Interviewer: The target is a DUF1811 family protein from Virgibacillus: MAHPYKRYSIEQLQAEEELLREKLQKAEALGQRNYIAVHRRKIEIVRSYMLDASAFRPGDMRELKEDHEHYFKIDEVSGVVAWGHRIHKGNHETSGEREAVLLDLLGEKSK

The starting binder is a nanobody: DVQLVESGGGLVQPGGSLRLSCAASESIDFAYLMAWYRQGPGEQRELVAVITGDGSTGYADSVKGRFTISRDNAKNMVYLLMSNLRPEDTAVYYCNRFDEDPWGQGTQVTVSS

Folding the sequences together gives this model.
Amino acid sequence: MAHPYKRYSIEQLQAEEELLREKLQKAEALGQRNYIAVHRRKIEIVRSYMLDASAFRPGDMRELKEDHEHYFKIDEVSGVVAWGHRIHKGNHETSGEREAVLLDLLGEKSK
Amino acid sequence: DVQLVESGGGLVQPGGSLRLSCAASESIDFAYLMAWYRQGPGEQRELVAVITGDGSTGYADSVKGRFTISRDNAKNMVYLLMSNLRPEDTAVYYCNRFDEDPWGQGTQVTVSS
């Protein structure tokens, strides 16, 4: 079964992101909170497909774009998702359960 | 709006199997991630399994090798096949478009020794 975004060229992914950002702007202007959330998630997915997944490796400590108190320590990458745990920056404690994060939500490697 | 309805839960003995189903109210985009979560008594909701639109899967360590997530986009269905169930798998199970509001009511799985 073919997956649409996996088969998109980078140019097609960029065009899809542009369309989704237009939809997001319209949803924001109309105060449509559910549509805002949906369009934001779709943009994150599209952007994750633009990334080179092989650049994200088990053992990486990554910044999180939406959580500045933790790093994300990757233990597995599957498709456009990294699995791992949050690590508190201040005390280096592992925080919470193992979770999955879209690659677009990860920032630069620590160190 | 996509509505997701979980079903297939129940009471099962340790070592047993269950197949959970997640029905979507409208067509699921191939680009969407679909996931199963669970929440045990007094615990935070945790991610159990994920499946991408291209069919790649990932699992929490506690269920890897025992649970299988799958999807049938033509039928707007996502499934979780649970095998070799343990008492610690007791939880309300939810499907979701990767941690997006709103959440469904979930389906209760109880594994009793």
């Amino acid at each position: 079964m073919a997956h649409p975004y996996k088969r998109y060229s980078i140019e097609q992914l960029q065009a899809e992101e542009e369309l989704l950002r237009e939809k997001l702007q319209k949803a924001e202007a109309l105060g449509q909170r559910n549509y805002i959330a949906v369009h934001r998630r779709k943009i994150e997915i599209v952007r994750s497909y633009m990334l080179d997944a092989s650049a994200f490796r088990p053992g990486d400590m990554r910044e999180l774009k939406e959580d500045h108190e933790h790093y994300f320590k990757i233990d597995e990458v599957s498709g456009v998702v990294a699995w791992g745990h949050r690590i508190h920056k201040g005390n280096h404690e592992t925080s919470g359960e193992r979770e999955a994060v879209l690659l677009d939500l990860l920032g630069e490697k620590s160190k | 709006d996509v509505q997701l309805v979980e079903s297939g839960g129940g009471l099962v003995q340790p070592g047993g199997s269950l197949r959970l189903s997640c029905a979507a109210s409208e067509s699921i985009d191939f680009a969407y991630l679909m996931a199963w979560y669970r929440q045990g008594p007094g615990e935070q909701r945790e991610l159990v399994a994920v499946i991408t639109g291209d069919g790649s899967t990932g699992y929490a360590d506690s269920v890897k090798g025992r649970f299988t997530i799958s999807r049938d986009n033509a039928k707007n269905m996502v499934y979780l096949l649970m095998s070799n169930l343990r008492p610690e798998d007791t939880a309300v199970y939810y499907c979701n478009r990767f941690d997006e509001d709103p959440w469904g009511q979930g389906t209760q799985v109880t594994v009793s020794s």

Where do they meet?

Designer: On a surface of helices, strands and loops. The binder's CDR1 lies against target P4, Y5, K42 and L102. CDR2 makes backbone hydrogen bonds to target S78 and R98, while CDR3 reaches target R41 and A100. Binder L47 and V50 cover target W83. Numbering is sequential along each chain, with no antibody scheme. The structures, and every verdict on binding, are computed rather than measured.

Interviewer: Does G53->P + S56->L in the binder tend to improve or spoil binding?

Designer: It is predicted to spoil it. The original CDR2 residues only graze the target, G53 at target Y49 and S56 at target S78 and G79. The variant has no reliable pose. Proline may constrain the loop badly, but its effect can't be separated from leucine's. The start remains the running best.

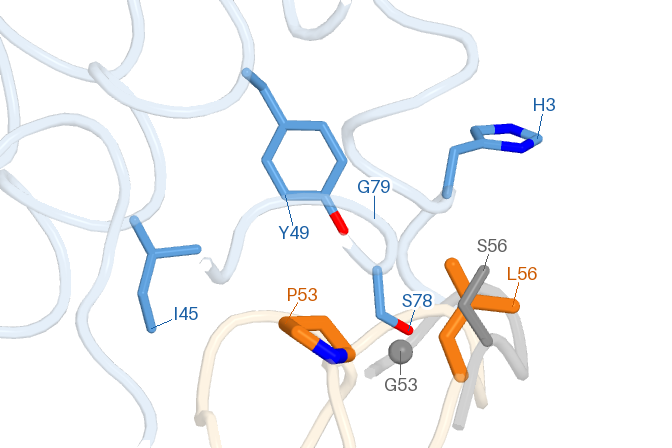
G53->P + S56->L near target Y49, S78 and G79, with old side chains gray, new ones orange and target residues blue. The close-ups each come from a single predicted structure, whose polar contacts are dashed; the text goes by what most predictions agree on, which may be fewer bonds.

Interviewer: Is D54->A + G58->D expected to keep, gain or lose binding?

Designer: It is expected to lose binding, so it is dropped. In CDR2, D54 forms a salt bridge with target K6, and G58 brushes target S78 and W83. No convincing complex emerges. Alanine can't make that bridge, and aspartate may be awkward beside the target's tryptophan.

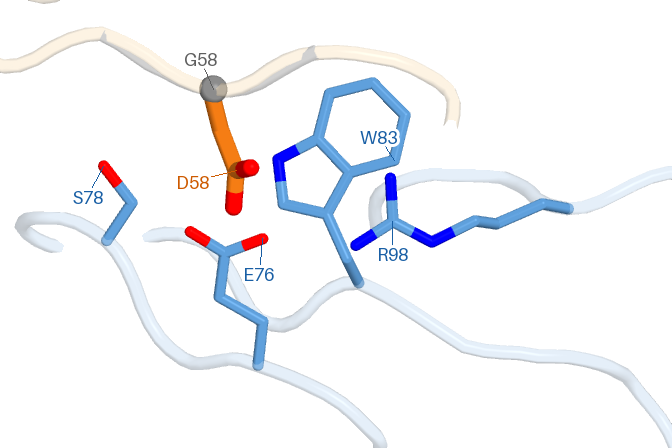
G58->D, laid onto the earlier pose, near target E76, S78 and W83.

Interviewer: Tighter or looser after V50->T + G53->D?

Designer: Neither, really, in the prediction. Threonine keeps valine's packing against target W83 and adds a hydrogen bond to it. Aspartate hydrogen-bonds to target Y49, and binder Y32 gains contact with target I45. The new bonds may only repay the cost of taking polar groups out of water. The running best is unchanged.

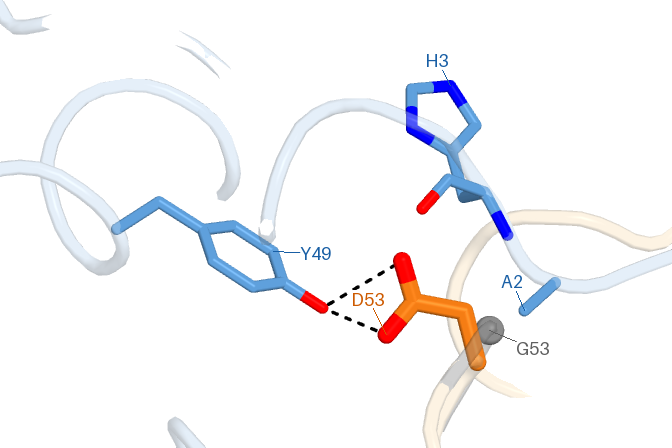
G53->D near target A2, H3 and Y49.

Interviewer: What would you anticipate from G53->E + F98->Q?

Designer: A decline in predicted binding, so neither stays. F98, in CDR3, rests on target A100 and L102 and makes a backbone hydrogen bond to target R41. Polar glutamine probably suits that greasy patch less, though the variant can't be placed reliably and the glutamate could also contribute.

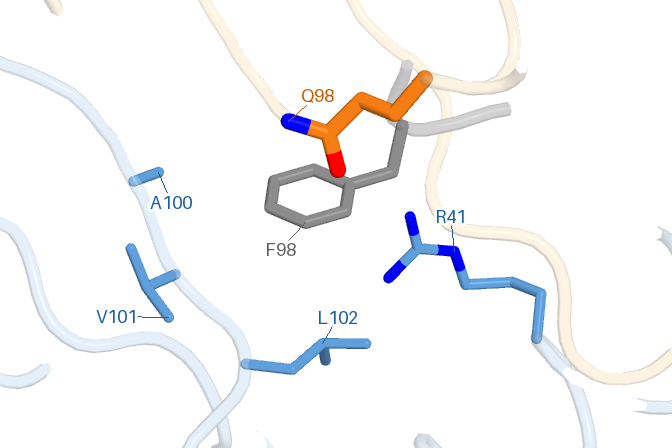
F98->Q near target R41, A100 and L102.

Interviewer: Choose a label for Y32->W + G53->N: beneficial, detrimental or neutral.

Designer: Detrimental, as modelled, and it is set aside. Y32, in CDR1, leans on target K42, while G53 sits by target Y49. Both mutations add bulk, so crowding is plausible, but there is no trustworthy pose to check.

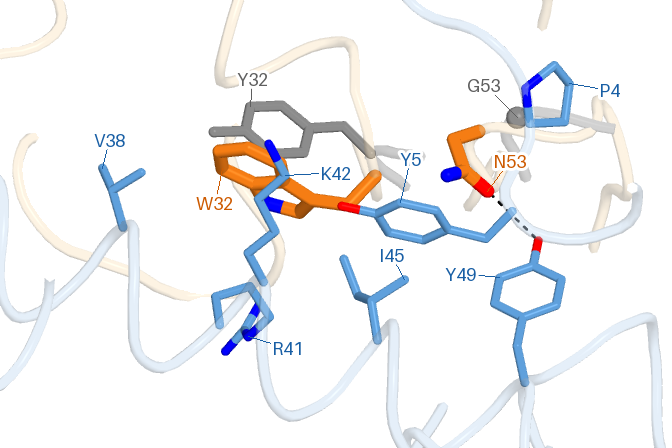
Y32->W + G53->N near target K42, I45 and Y49.

Interviewer: Does Y32->R + L33->I improve binding or spoil it?

Designer: The prediction is that it spoils it, so the start stands. These CDR1 residues originally touch target K42 and L102 respectively, and their new contacts are uncertain. Arginine would bring positive charge toward the target's lysine, which may be unfavorable, while isoleucine moves a branch nearer the backbone.

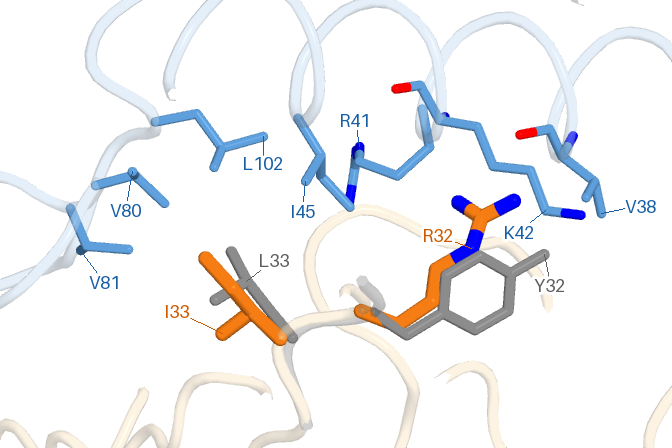
Y32->R + L33->I, laid onto the earlier pose, near target K42, I45 and L102.

Interviewer: Should F30->L + D54->P keep, gain or lose binding?

Designer: It is predicted to lose binding and isn't kept. It removes a CDR1 ring that lies against target H3 and P4, along with the CDR2 charge that pairs with target K6. Either loss could matter, and no dependable structure tells them apart.

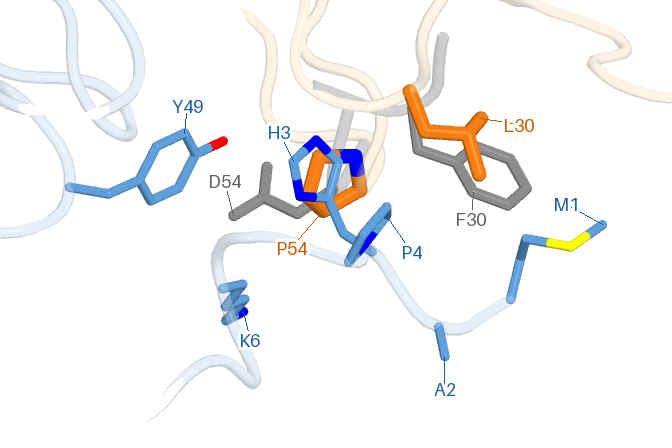
F30->L + D54->P, laid onto the earlier pose, near target H3, P4 and K6.

Interviewer: Tighter or looser with D54->G + S56->D?

Designer: Looser, by computation, so nothing changes. The acid leaves its partner, target K6, and another appears near target S78 and G79. The binding mode is unresolved, but preserving the loop's net charge seems insufficient.

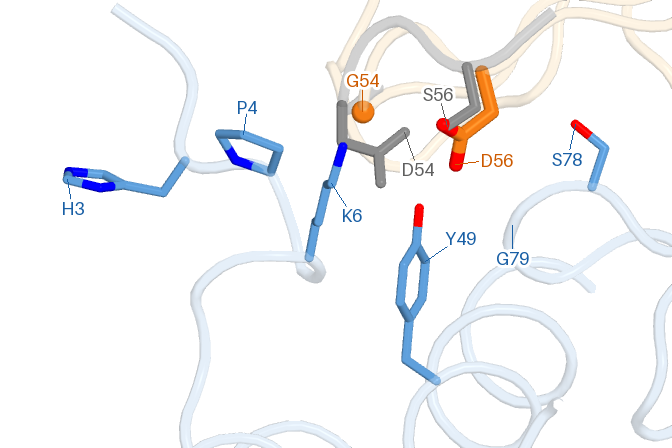
D54->G + S56->D near target K6, S78 and G79.

Interviewer: What outcome do you expect for R97->W + D99->E?

Designer: A predicted decline, and the pair is discarded. Both original CDR3 residues skim target R41, and R97 also skims target V38. Such light contacts don't explain the result, and the variant yields no clear pose.

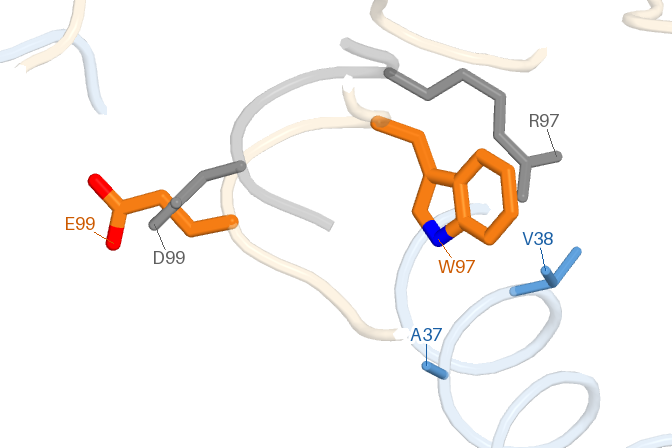
R97->W + D99->E near target A37 and V38.

Interviewer: Is G55->L beneficial, detrimental or neutral?

Designer: Beneficial in the prediction, and it becomes the running best. Neither glycine nor leucine holds a steady target contact at this CDR2 position, so contacts offer no explanation. Replacing glycine might make the loop less floppy, but that is conjecture.

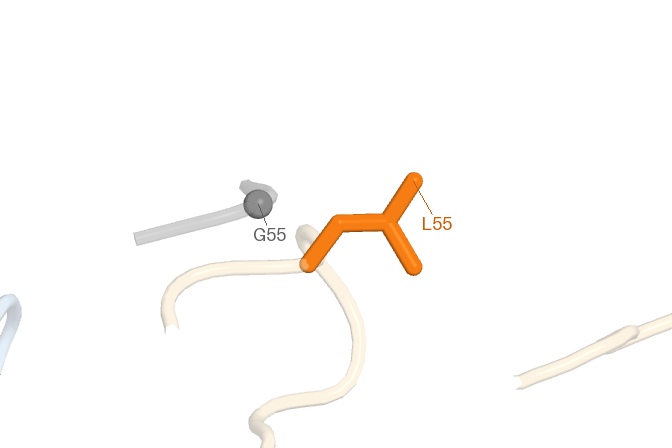
G55->L, with no target residue close enough to draw.

Interviewer: On that background, does I28->G + L33->F improve or spoil binding?

Designer: It spoils predicted binding badly and is rejected. In CDR1, I28 grazes target Y35, and L33 now nestles against target I45 and L102. With no credible pose, I can only suggest that phenylalanine is too large there or that glycine slackens the loop.

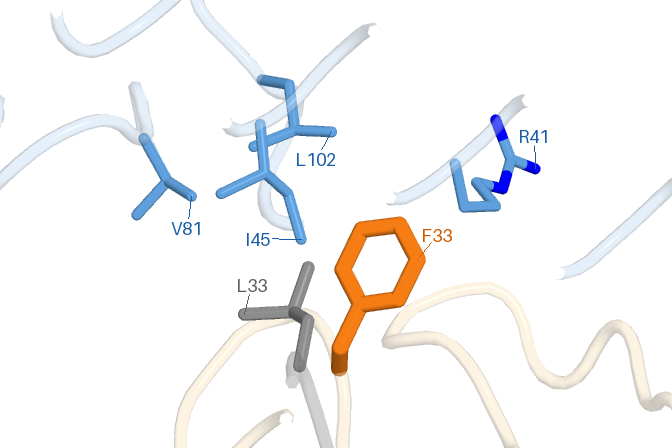
L33->F near target I45, V81 and L102.

Interviewer: Would D54->L + F98->L keep, gain or lose binding?

Designer: It is expected to lose a great deal, so the running best holds. There, D54 touches target K6 and hydrogen-bonds to target Y49, while F98 covers target A100. The variant's placement is uncertain. Leucine supplies neither a polar side chain nor a flat ring, and either absence may count.

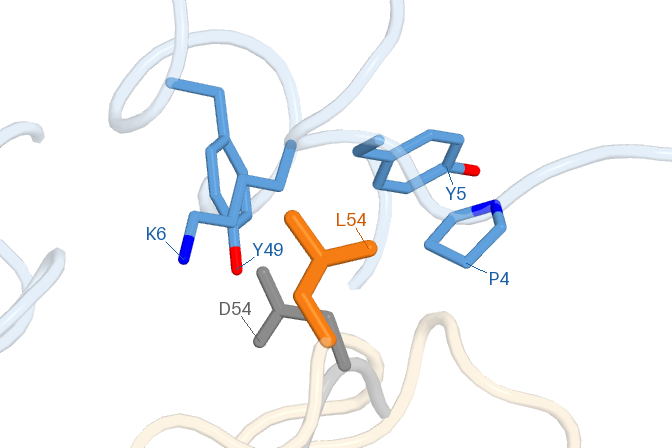
D54->L near target K6 and Y49.

Interviewer: Tighter or looser after A31->L + D99->R?

Designer: Tighter, as predicted by the models, making this the running best. Neither old residue has a steady contact. Now L31, in CDR1, packs against target E16 and V46. R99, in CDR3, forms salt bridges with target E44 and E66, and it packs against target R41 with a backbone hydrogen bond, despite their like charges.

The pose shifts too. Binder F30 gains target Y49 and binder L33 gains target V80, while binder D29 loses a salt bridge to target K42 and binder D54 loses its hydrogen bond to target Y49. The gains seem to outweigh the losses, but neither mutation can take sole credit.

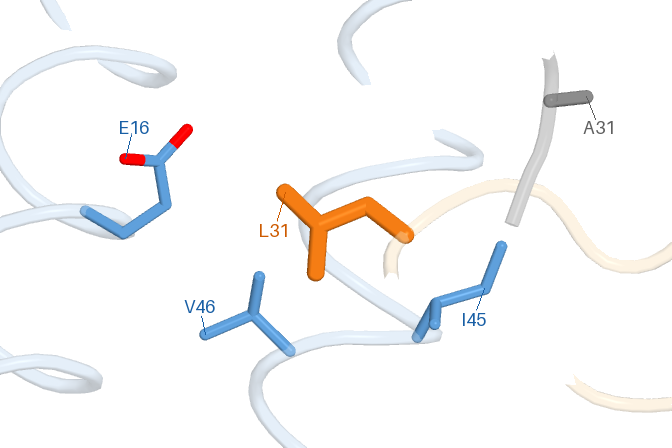
A31->L near target E16, I45 and V46, with the old binder laid onto the new pose.

Interviewer: What would you anticipate from G53->N alone?

Designer: A steep predicted decline, so glycine stays. Binder G53 now makes a backbone hydrogen bond to target Y49, and asparagine leaves no reliable complex. This geometry may need glycine's size or flexibility. Aspartate is tolerated in the earlier pose alongside V50->T, so the restriction may depend on context.

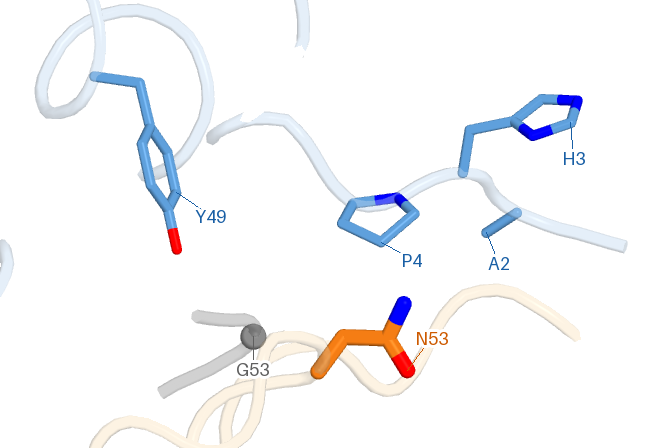
G53->N near target H3, P4 and Y49.

Interviewer: Which label fits L33->W: beneficial, detrimental or neutral?

Designer: Strongly detrimental, as computed, and leucine is retained. Binder L33 fits against target I45 and V80. Tryptophan gives no settled pose and probably overfills that space, which would agree with the variant containing L33->F.

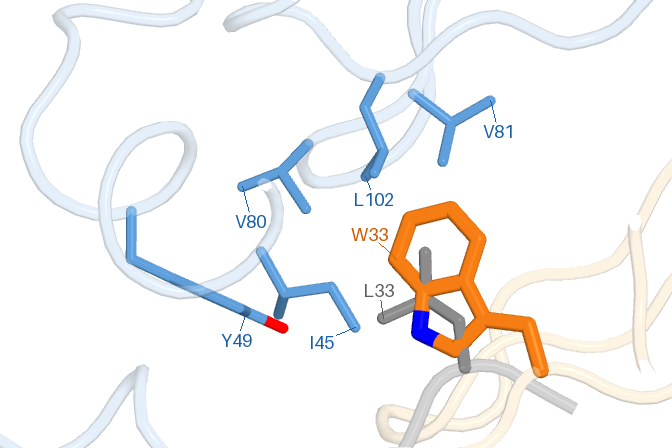
L33->W near target I45, V80 and L102.

Interviewer: Does S56->H + D101->G tend to improve or spoil binding?

Designer: It is predicted to improve it, and both join the running best. In CDR2, serine touches target S78 and hydrogen-bonds to the backbone of target G79. Histidine gives up that bond and lies against both, perhaps covering them better with its ring. Position 101, in CDR3, has no steady contact before or after, but could contribute indirectly.

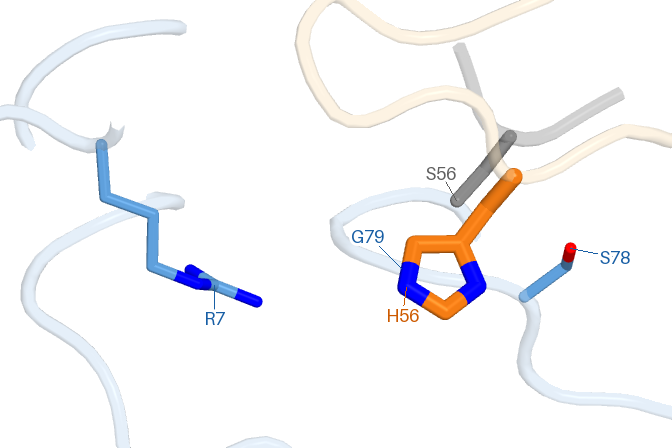
S56->H near target R7, S78 and G79.

Interviewer: Is G58->R likely to keep, gain or lose binding?

Designer: A large loss is predicted, so it isn't adopted. Binder G58 just brushes target W83, and the variant can't be positioned with confidence. A long, charged side chain may not fit where CDR2 approaches the target's strands.

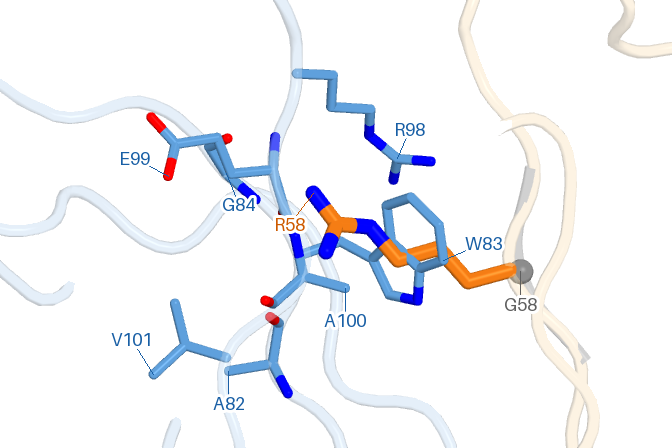
G58->R, laid onto the earlier pose, near target W83, R98 and A100.

Interviewer: Tighter or looser with L33->I + Y59->F?

Designer: Neither, in the models, and the running best stays. Isoleucine keeps the contact with target I45 but loses target V80. Phenylalanine preserves CDR2's backbone hydrogen bond to target R98, which needs no tyrosine hydroxyl. Binder R99 also comes near the like charge of target R86, with no evident net cost.

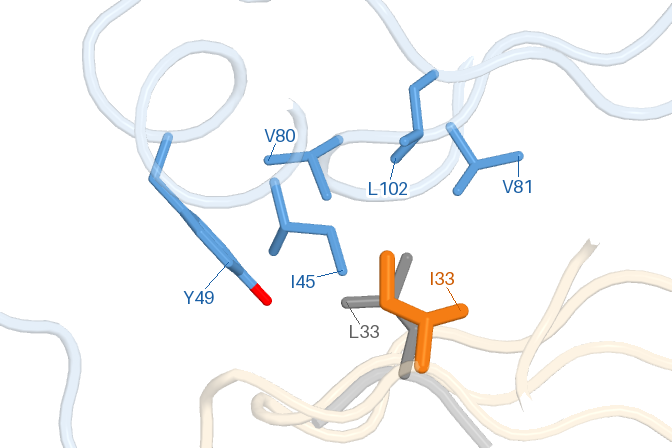
L33->I near target I45, V80 and L102.

Interviewer: What outcome would you expect from D54->Q + G58->L?

Designer: A large predicted decline, so neither is carried forward. Glutamine trades a salt bridge with target R7 for packing against target Y49. Leucine reaches target E76, S78, V81 and W83, far more than glycine does. Binder F30 gains target L13, and binder E100 bridges to target R41, but binder V50 comes off target W83. The added contacts apparently can't make up for the disturbed ones.

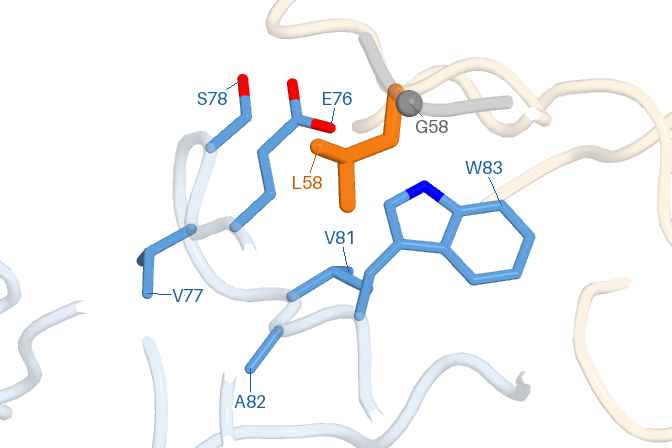
G58->L near target E76, S78, V81 and W83.

Interviewer: Which design is best overall?

Designer: The one carrying A31->L + G55->L + S56->H + D99->R + D101->G: DVQLVESGGGLVQPGGSLRLSCAASESIDFLYLMAWYRQGPGEQRELVAVITGDLHTGYADSVKGRFTISRDNAKNMVYLLMSNLRPEDTAVYYCNRFREGPWGQGTQVTVSS

Its predicted binding is far better than the start's, with moderate confidence in the modelled interface.

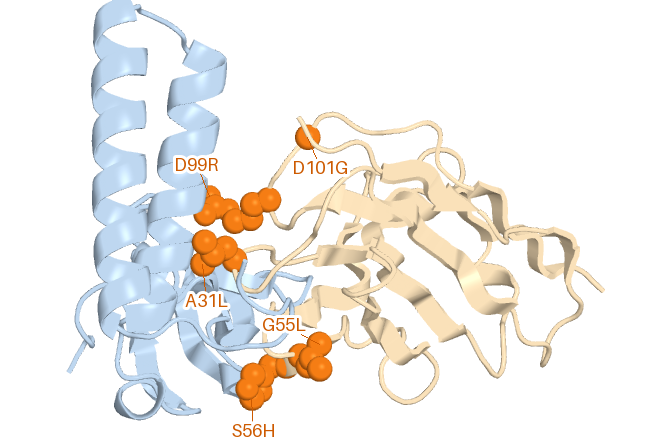
The whole final complex, target pale blue and binder pale orange, with side chains that differ from the start as orange spheres.

Interviewer: What does this target want from a binder?

Designer: The predictions favor a hydrophobic CDR1: F30 against target R7, Y8 and Y49, L31 against target Y8, E16, V46 and Y49, and a medium aliphatic residue at 33 against target I45. In CDR3, they favor F98 on target A100 and an arginine at 99 reaching target E44 and E66.

In CDR2, they favor glycine at 53 beside target Y49, aspartate at 54 paired with target R7, leucine at 55, which ends up against target Y5, and histidine at 56 over target S78 and G79. Binder T57 and Y59 hold backbone hydrogen bonds to target S78 and R98, binder L47 and V50 cover target W83, and binder K64 pairs with target E76. Many of these preferences rest on paired mutations or on contacts alone.

The predictions disfavor aromatic rings at binder position 33, asparagine at 53 in this pose, and aspartate, arginine or leucine in place of G58. Every variant replacing binder D54 also fares worse, though always with a second mutation. Overall, they favor adding side chains where the binder has room while preserving its close-fitting glycines and its cover over target W83.